Scientist: The binder covers a surface of helices and adjoining loops on a PRD domain-containing protein.

The target sequence is: MPQIQFCMIEDDLDPEVVTAQTIEIINRWLTDHQITQNDVQKAMLLSHVKAMVERAKTREKLPEVDPSLFDELSEQSLMLARKTVQLFNSLPMEEAYLLAVHYEVAIAN

The starting helical minibinder is: SRRVRRKIAKAKAILEAGFTELRLDARRDTAGLGEEERARVLAEIEEALYEDKLKIFQKLDNLLERHGNEPPTPEEAAEEAEEEQ

A model of the two together, with the target as the first chain:
Amino acid sequence: MPQIQFCMIEDDLDPEVVTAQTIEIINRWLTDHQITQNDVQKAMLLSHVKAMVERAKTREKLPEVDPSLFDELSEQSLMLARKTVQLFNSLPMEEAYLLAVHYEVAIAN
Amino acid sequence: SRRVRRKIAKAKAILEAGFTELRLDARRDTAGLGEEERARVLAEIEEALYEDKLKIFQKLDNLLERHGNEPPTPEEAAEEAEEEQ
């Protein structure tokens, strides 16, 4: 069960506020797992999360993604990505796969 | 298969838009610098962005290499044949 869940549409939440809150939560997770991002990786994750939050409010769908293409991502990368998507009641779990690439690159540092 | 390549290309396009946004931010954030200093700072930022883009795209290319040689399903083969006409 997620401890925080953003209901972007039902609660009419501000995307900029939720983006900042989501990044704060993610940064705590990365610290807990001893994952360090460089500045470019932080910026890329922020840009991706910002787009995810907008999609959670607009219901715009991410382009088609086949989950089987991401079988080689580590379980830690996928776990972090799924936890991130689970923060939102309106995002499909398919959002996790491109997001997990960002975690995978950070873990490989 | 062309379906796998197309999906990876779409993923790359989404990520490339993010890199483009970061480049625009860098140009905006350095507008107050002198011309020579701005050129140096932007070149350093471009190299850092390029290095991280390579890491991310390499992960996507590894996924393509693993799955791009898989035989298409019957449904995928029919779809690919229609696209080639």
């Amino acid at each position: 069960m997620p401890q925080i869940q953003f209901c972007m549409i039902e609660d009419d939440l501000d995307p900029e506020v939720v983006t900042a809150q989501t990044i704060e939560i993610i940064n705590r997770w990365l610290t807990d797992h001893q994952i360090t991002q460089n500045d470019v990786q932080k910026a890329m994750l922020l840009s991706h999360v910002k787009a995810m939050v907008e999609r959670a409010k607009t219901r715009e769908k991410l382009p088609e993604v086949d989950p089987s293409l991401f079988d080689e991502l580590s379980e830690q990368s996928l776990m972090l990505a799924r936890k991130t998507v689970q923060l939102f009641n309106s995002l499909p779990m398919e959002e996790a796969y491109l997001l997990a690439v960002h975690y995978e690159v950070a873990i490989a540092n | 298969s062309r379906r796998v390549r197309r999906k990876i290309a779409k993923a790359k396009a989404i990520l490339e838009a993010g890199f483009t946004e970061l480049r625009l931010d860098a140009r905006r954030d350095t507008a107050g610098l002198g011309e020579e200093e701005r050129a140096r700072v932007l070149a350093e930022i471009e190299e850092a962005l390029y290095e991280d883009k390579l890491k991310i795209f390499q992960k996507l290319d590894n996924l393509l290499e693993r799955h791009g040689n898989e035989p298409p399903t019957p449904e995928e083969a029919a779809e690919e044949a229609e696209e080639e006409q």

Colleague: All structures and binding effects here come from computation rather than measurement. Each variant is compared with the template, the best design so far.

Scientist: Does H67Y, in the binder's second helix, weaken or strengthen the association?

Colleague: It is predicted to weaken it. His67 hydrogen-bonds to the backbone of target Ser68 and rests against Leu69. Tyrosine may not fit there, but the variant has no reliable pose.

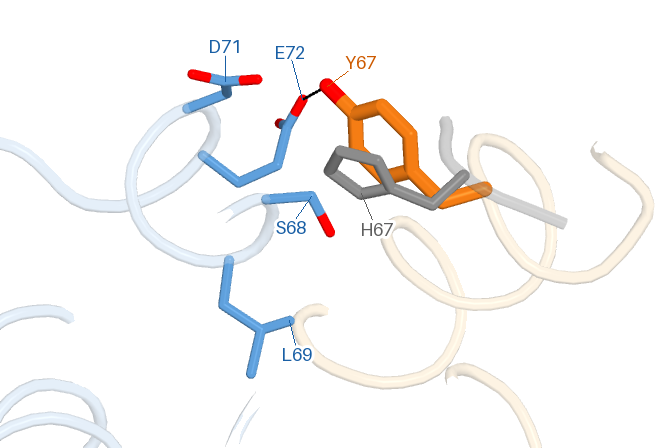
H67Y near target Ser68 and Leu69, with the old side chain gray, the new one orange and target residues blue. Only one of the repeated predictions is pictured each time, with dashes for its possible hydrogen bonds; the text goes by what most predictions agree on, which may be fewer bonds.

Scientist: If A48L and L60F were made in that helix, would binding suffer?

Colleague: Yes, predicted binding suffers. Ala48 grazes target Val40, and Leu60 grazes target Phe70 and Val101. Larger side chains may crowd them, but the pose is uncertain and neither substitution is isolated.

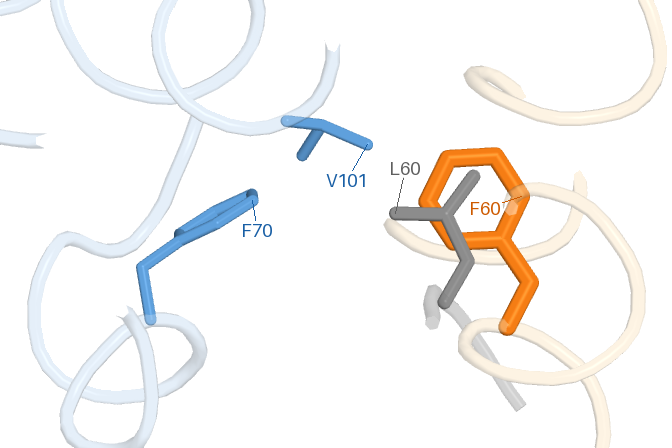
L60F overlaid on the template's pose, beside target Phe70 and Val101.

Scientist: Would K59I bind better or worse than the template?

Colleague: Far better, by prediction, so it becomes the template. Lys59 forms a salt bridge with target Glu104, whereas isoleucine packs against Val101, Glu104 and Val105. Covering those nonpolar valines probably outweighs losing the charge pair.

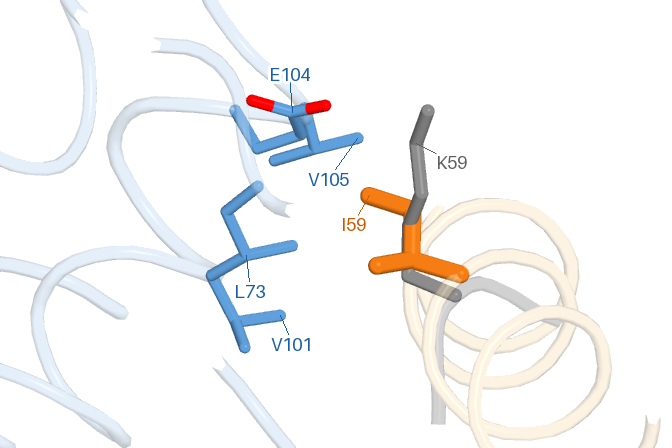
K59I among target Val101, Glu104 and Val105.

Scientist: Does A11K, in the first helix, weaken or strengthen the association?

Colleague: It weakens it greatly in the predictions. Ala11 lightly touches target Leu98. The variant cannot be placed confidently, but a long, charged side chain probably suits this nonpolar spot poorly.

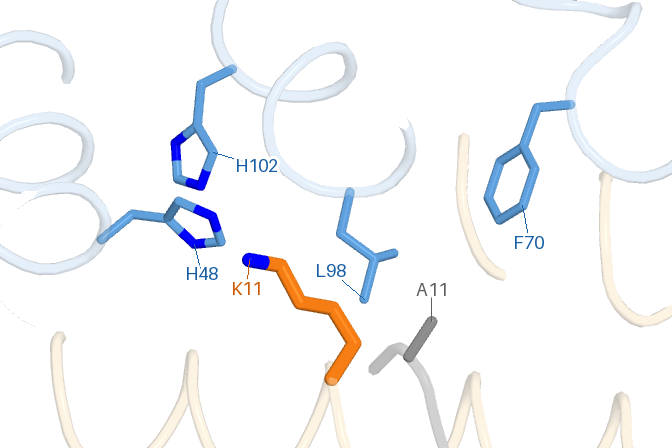
A11K near target Phe70, Leu98 and His102.

Scientist: With K10R, would binding suffer?

Colleague: No, it is expected to hold steady. Lys10 lies against target Glu64, while arginine only brushes Pro63 and Glu64. Binder Lys7 gains a salt bridge to target Glu64, perhaps compensating. The template stays.

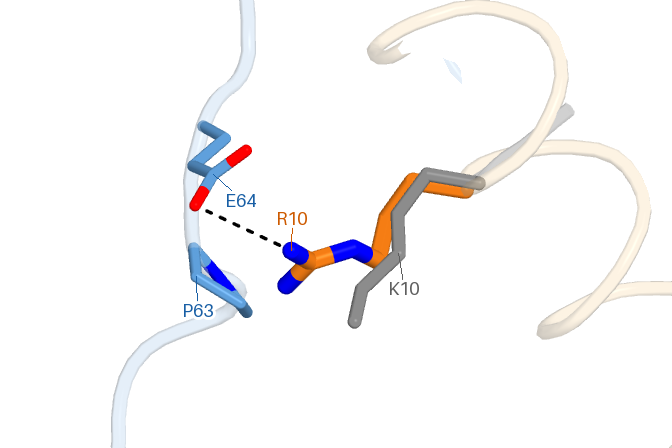
K10R beside target Pro63 and Glu64.

Scientist: Would R66Q bind better or worse?

Colleague: Neither; it is predicted to bind about the same. Glutamine loses Arg66's salt bridge to target Glu72 but still leans on that residue, suggesting the charge pair adds little. Arg66 stays.

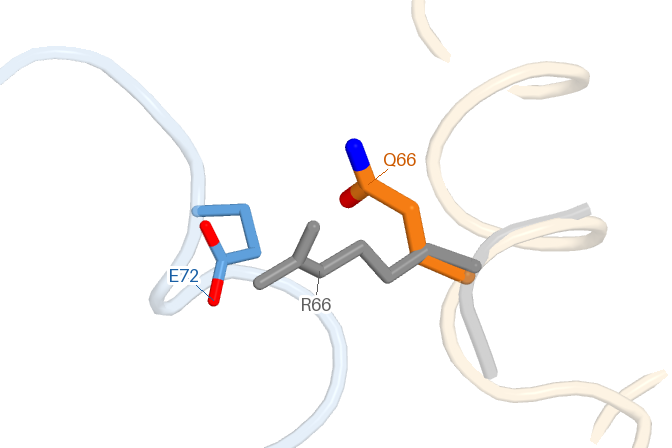
R66Q beside target Glu72.

Scientist: Does I59H weaken or strengthen the association?

Colleague: It sharply weakens the modelled association. Ile59 covers target Val101, Glu104 and Val105, while histidine yields no dependable pose. Like lysine, it may be too polar for the valines.

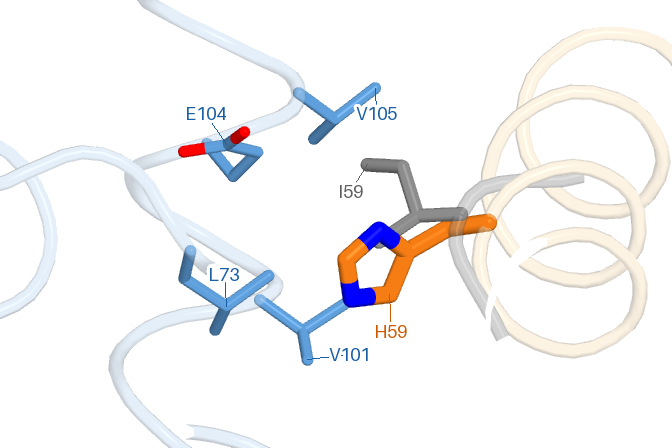
I59H overlaid on the template's pose, near target Val101, Glu104 and Val105.

Scientist: If V4W were made, early in the first helix, would binding suffer?

Colleague: Yes, predicted binding suffers badly. Tryptophan keeps valine's contact with target Leu69 and reaches Ser68. However, binder Arg3 loses its salt bridge to target Asp66, and binder Asp52 its hydrogen bond to target Gln41. The bulky ring may shift the binder.

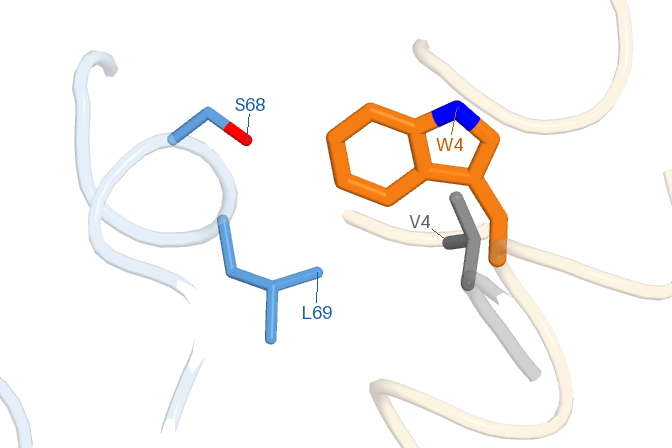
V4W beside target Ser68 and Leu69.

Scientist: Would I8V bind better or worse?

Colleague: Far worse, as computed. Ile8 has no steady target contact here, while valine touches target Leu69. Binder Val4 loses Leu69, and the same Arg3 and Asp52 bonds disappear. Isoleucine may support the helix's placement, though its contacts alone don't explain the drop.

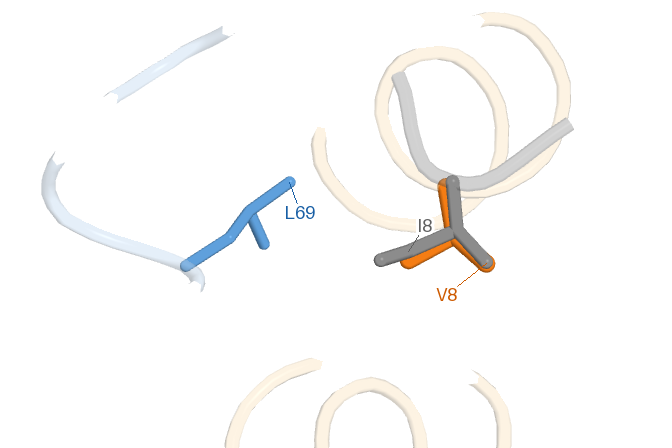
I8V beside target Leu69.

Scientist: Does K7Q with K10D weaken or strengthen the association?

Colleague: The pair is predicted to strengthen it, and both join the template. Lys7 rests on target Asp66, whereas glutamine hydrogen-bonds to that residue's backbone and packs against Val65. Binder position 10 moves from target Glu64 to Pro63. The helix may fit this loop better, though neither substitution can be credited alone.

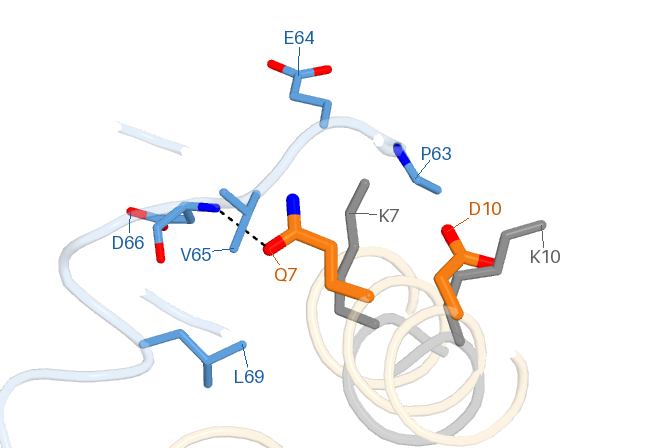
K7Q and K10D along target Pro63, Glu64, Val65 and Asp66.

Scientist: If I56R were made in the second helix, would binding suffer?

Colleague: No, predicted binding actually improves, and Arg56 is carried forward. Isoleucine touches target Val101 and His102. Arginine spans target Met44, Val101 and Val105 and hydrogen-bonds to His102. Its long stem probably supplies packing while its tip finds a polar partner.

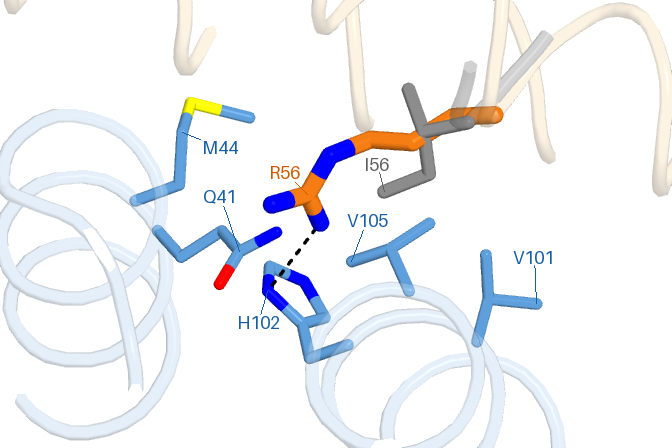
I56R among target Met44, Val101, His102 and Val105.

Scientist: Would R66E bind better or worse?

Colleague: About the same, by prediction, so the template stays. The salt bridge to target Glu72 goes, but packing remains. As with glutamine, charge seems unimportant here, even when reversed.

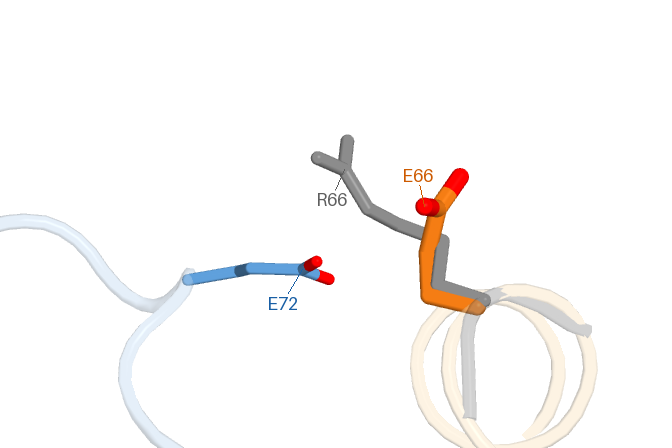
R66E beside target Glu72.

Scientist: Does L22Y with D52L weaken or strengthen the association?

Colleague: It greatly weakens the computed association. Tyr22 keeps leucine's contacts with target Ala43 and Met44 and adds Val40. Leu52 keeps aspartate's contact with target Val40 and adds Met44. Yet binder Gln7 loses packing and a hydrogen bond at the target loop, so added bulk may tilt the binder. Either substitution could be responsible.

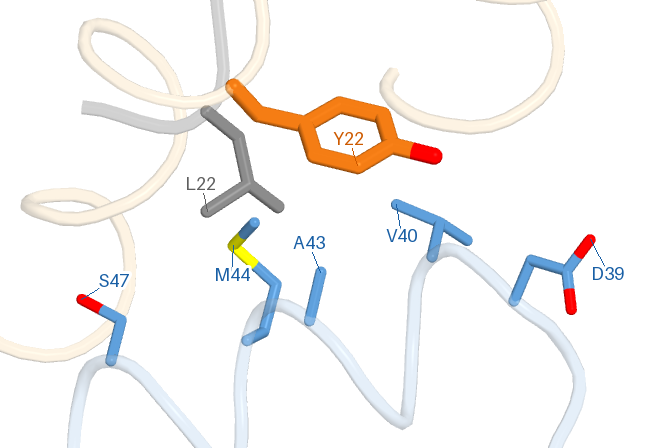
L22Y near target Val40, Ala43 and Met44.

Scientist: With F19W, would binding suffer?

Colleague: No, it should hold steady according to the predictions. Either ring lies on target Met44, so the larger one apparently adds little. Phe19 stays.

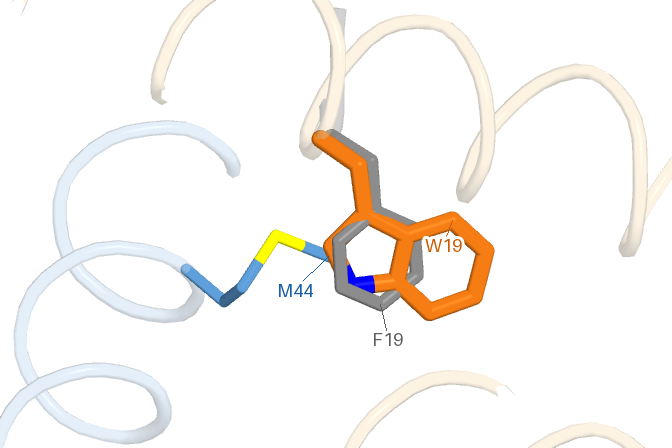
F19W beside target Met44.

Scientist: Would L15V with H67Y bind better or worse?

Colleague: Worse, as modelled. Leu15 contacts target Leu98, while the shorter valine only skims Met44. Tyr67 keeps target Leu69 but loses histidine's packing and hydrogen bond with Glu72. H67Y alone also fares worse on the starting design, so it plausibly contributes.

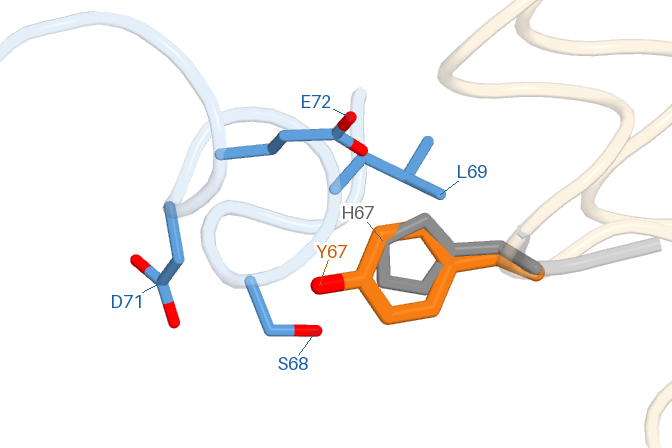
H67Y near target Leu69 and Glu72.

Scientist: Does I14G weaken or strengthen the association?

Colleague: It is expected to weaken it. Ile14 sits against target Pro63 and Leu98, and glycine holds neither. It removes nonpolar packing and may also loosen the first helix.

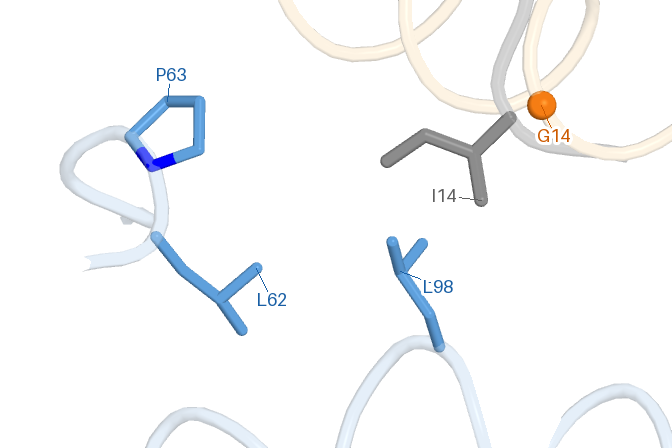
I14G near target Pro63 and Leu98.

Scientist: If K12F and R56E were made, would binding suffer?

Colleague: Yes, predicted binding suffers severely. Binder position 12 has no lasting target contact either way. Glu56 keeps target Val101, Val105 and the His102 hydrogen bond but loses Met44. Its shorter reach or negative charge may be the cause, though K12F cannot be excluded.

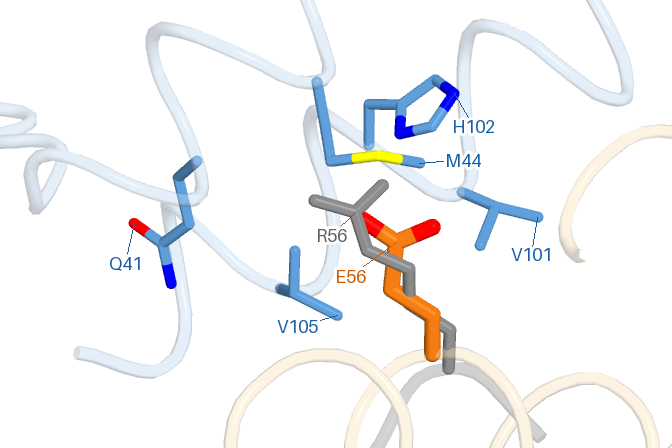
R56E among target Met44, Val101, His102 and Val105.

Scientist: Which design comes out best overall?

Colleague: The one carrying K7Q, K10D, I56R and K59I. It is predicted to bind far better than the start, with a confidently modelled interface.

Its sequence is: SRRVRRQIADAKAILEAGFTELRLDARRDTAGLGEEERARVLAEIEEALYEDKLKRFQILDNLLERHGNEPPTPEEAAEEAEEEQ

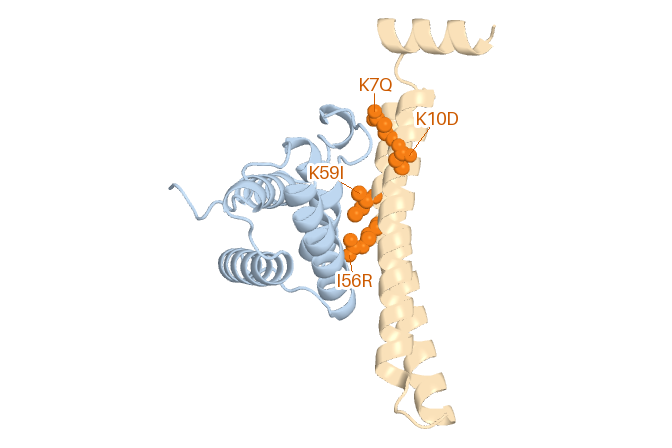
The final complex, with the target pale blue, the binder pale orange and side chains that differ from the start as orange spheres.

Scientist: What does this target want from a binder?

Colleague: On the binder's second helix, the predictions favor nonpolar Ile59 and long, hydrogen-bonding Arg56 against the target helix bearing Val101 to Val105, plus His67 beside target Leu69 and Glu72. On the first helix, they favor polar Gln7 and Asp10 together along the target's Pro63 to Asp66 loop, a small residue at 11, and nonpolar Ile14 against target Pro63 and Leu98. Binder position 19 accepts either aromatic ring tried, and 66 tolerates different charges.

They disfavor lysine or histidine at binder position 59, lysine at 11, tryptophan at 4, tyrosine at 67, and trimming Ile8 or Ile14. Extra bulk at 22 and 52 or at 48 and 60, and glutamate at 56, also look unfavorable, though that evidence comes only from paired substitutions.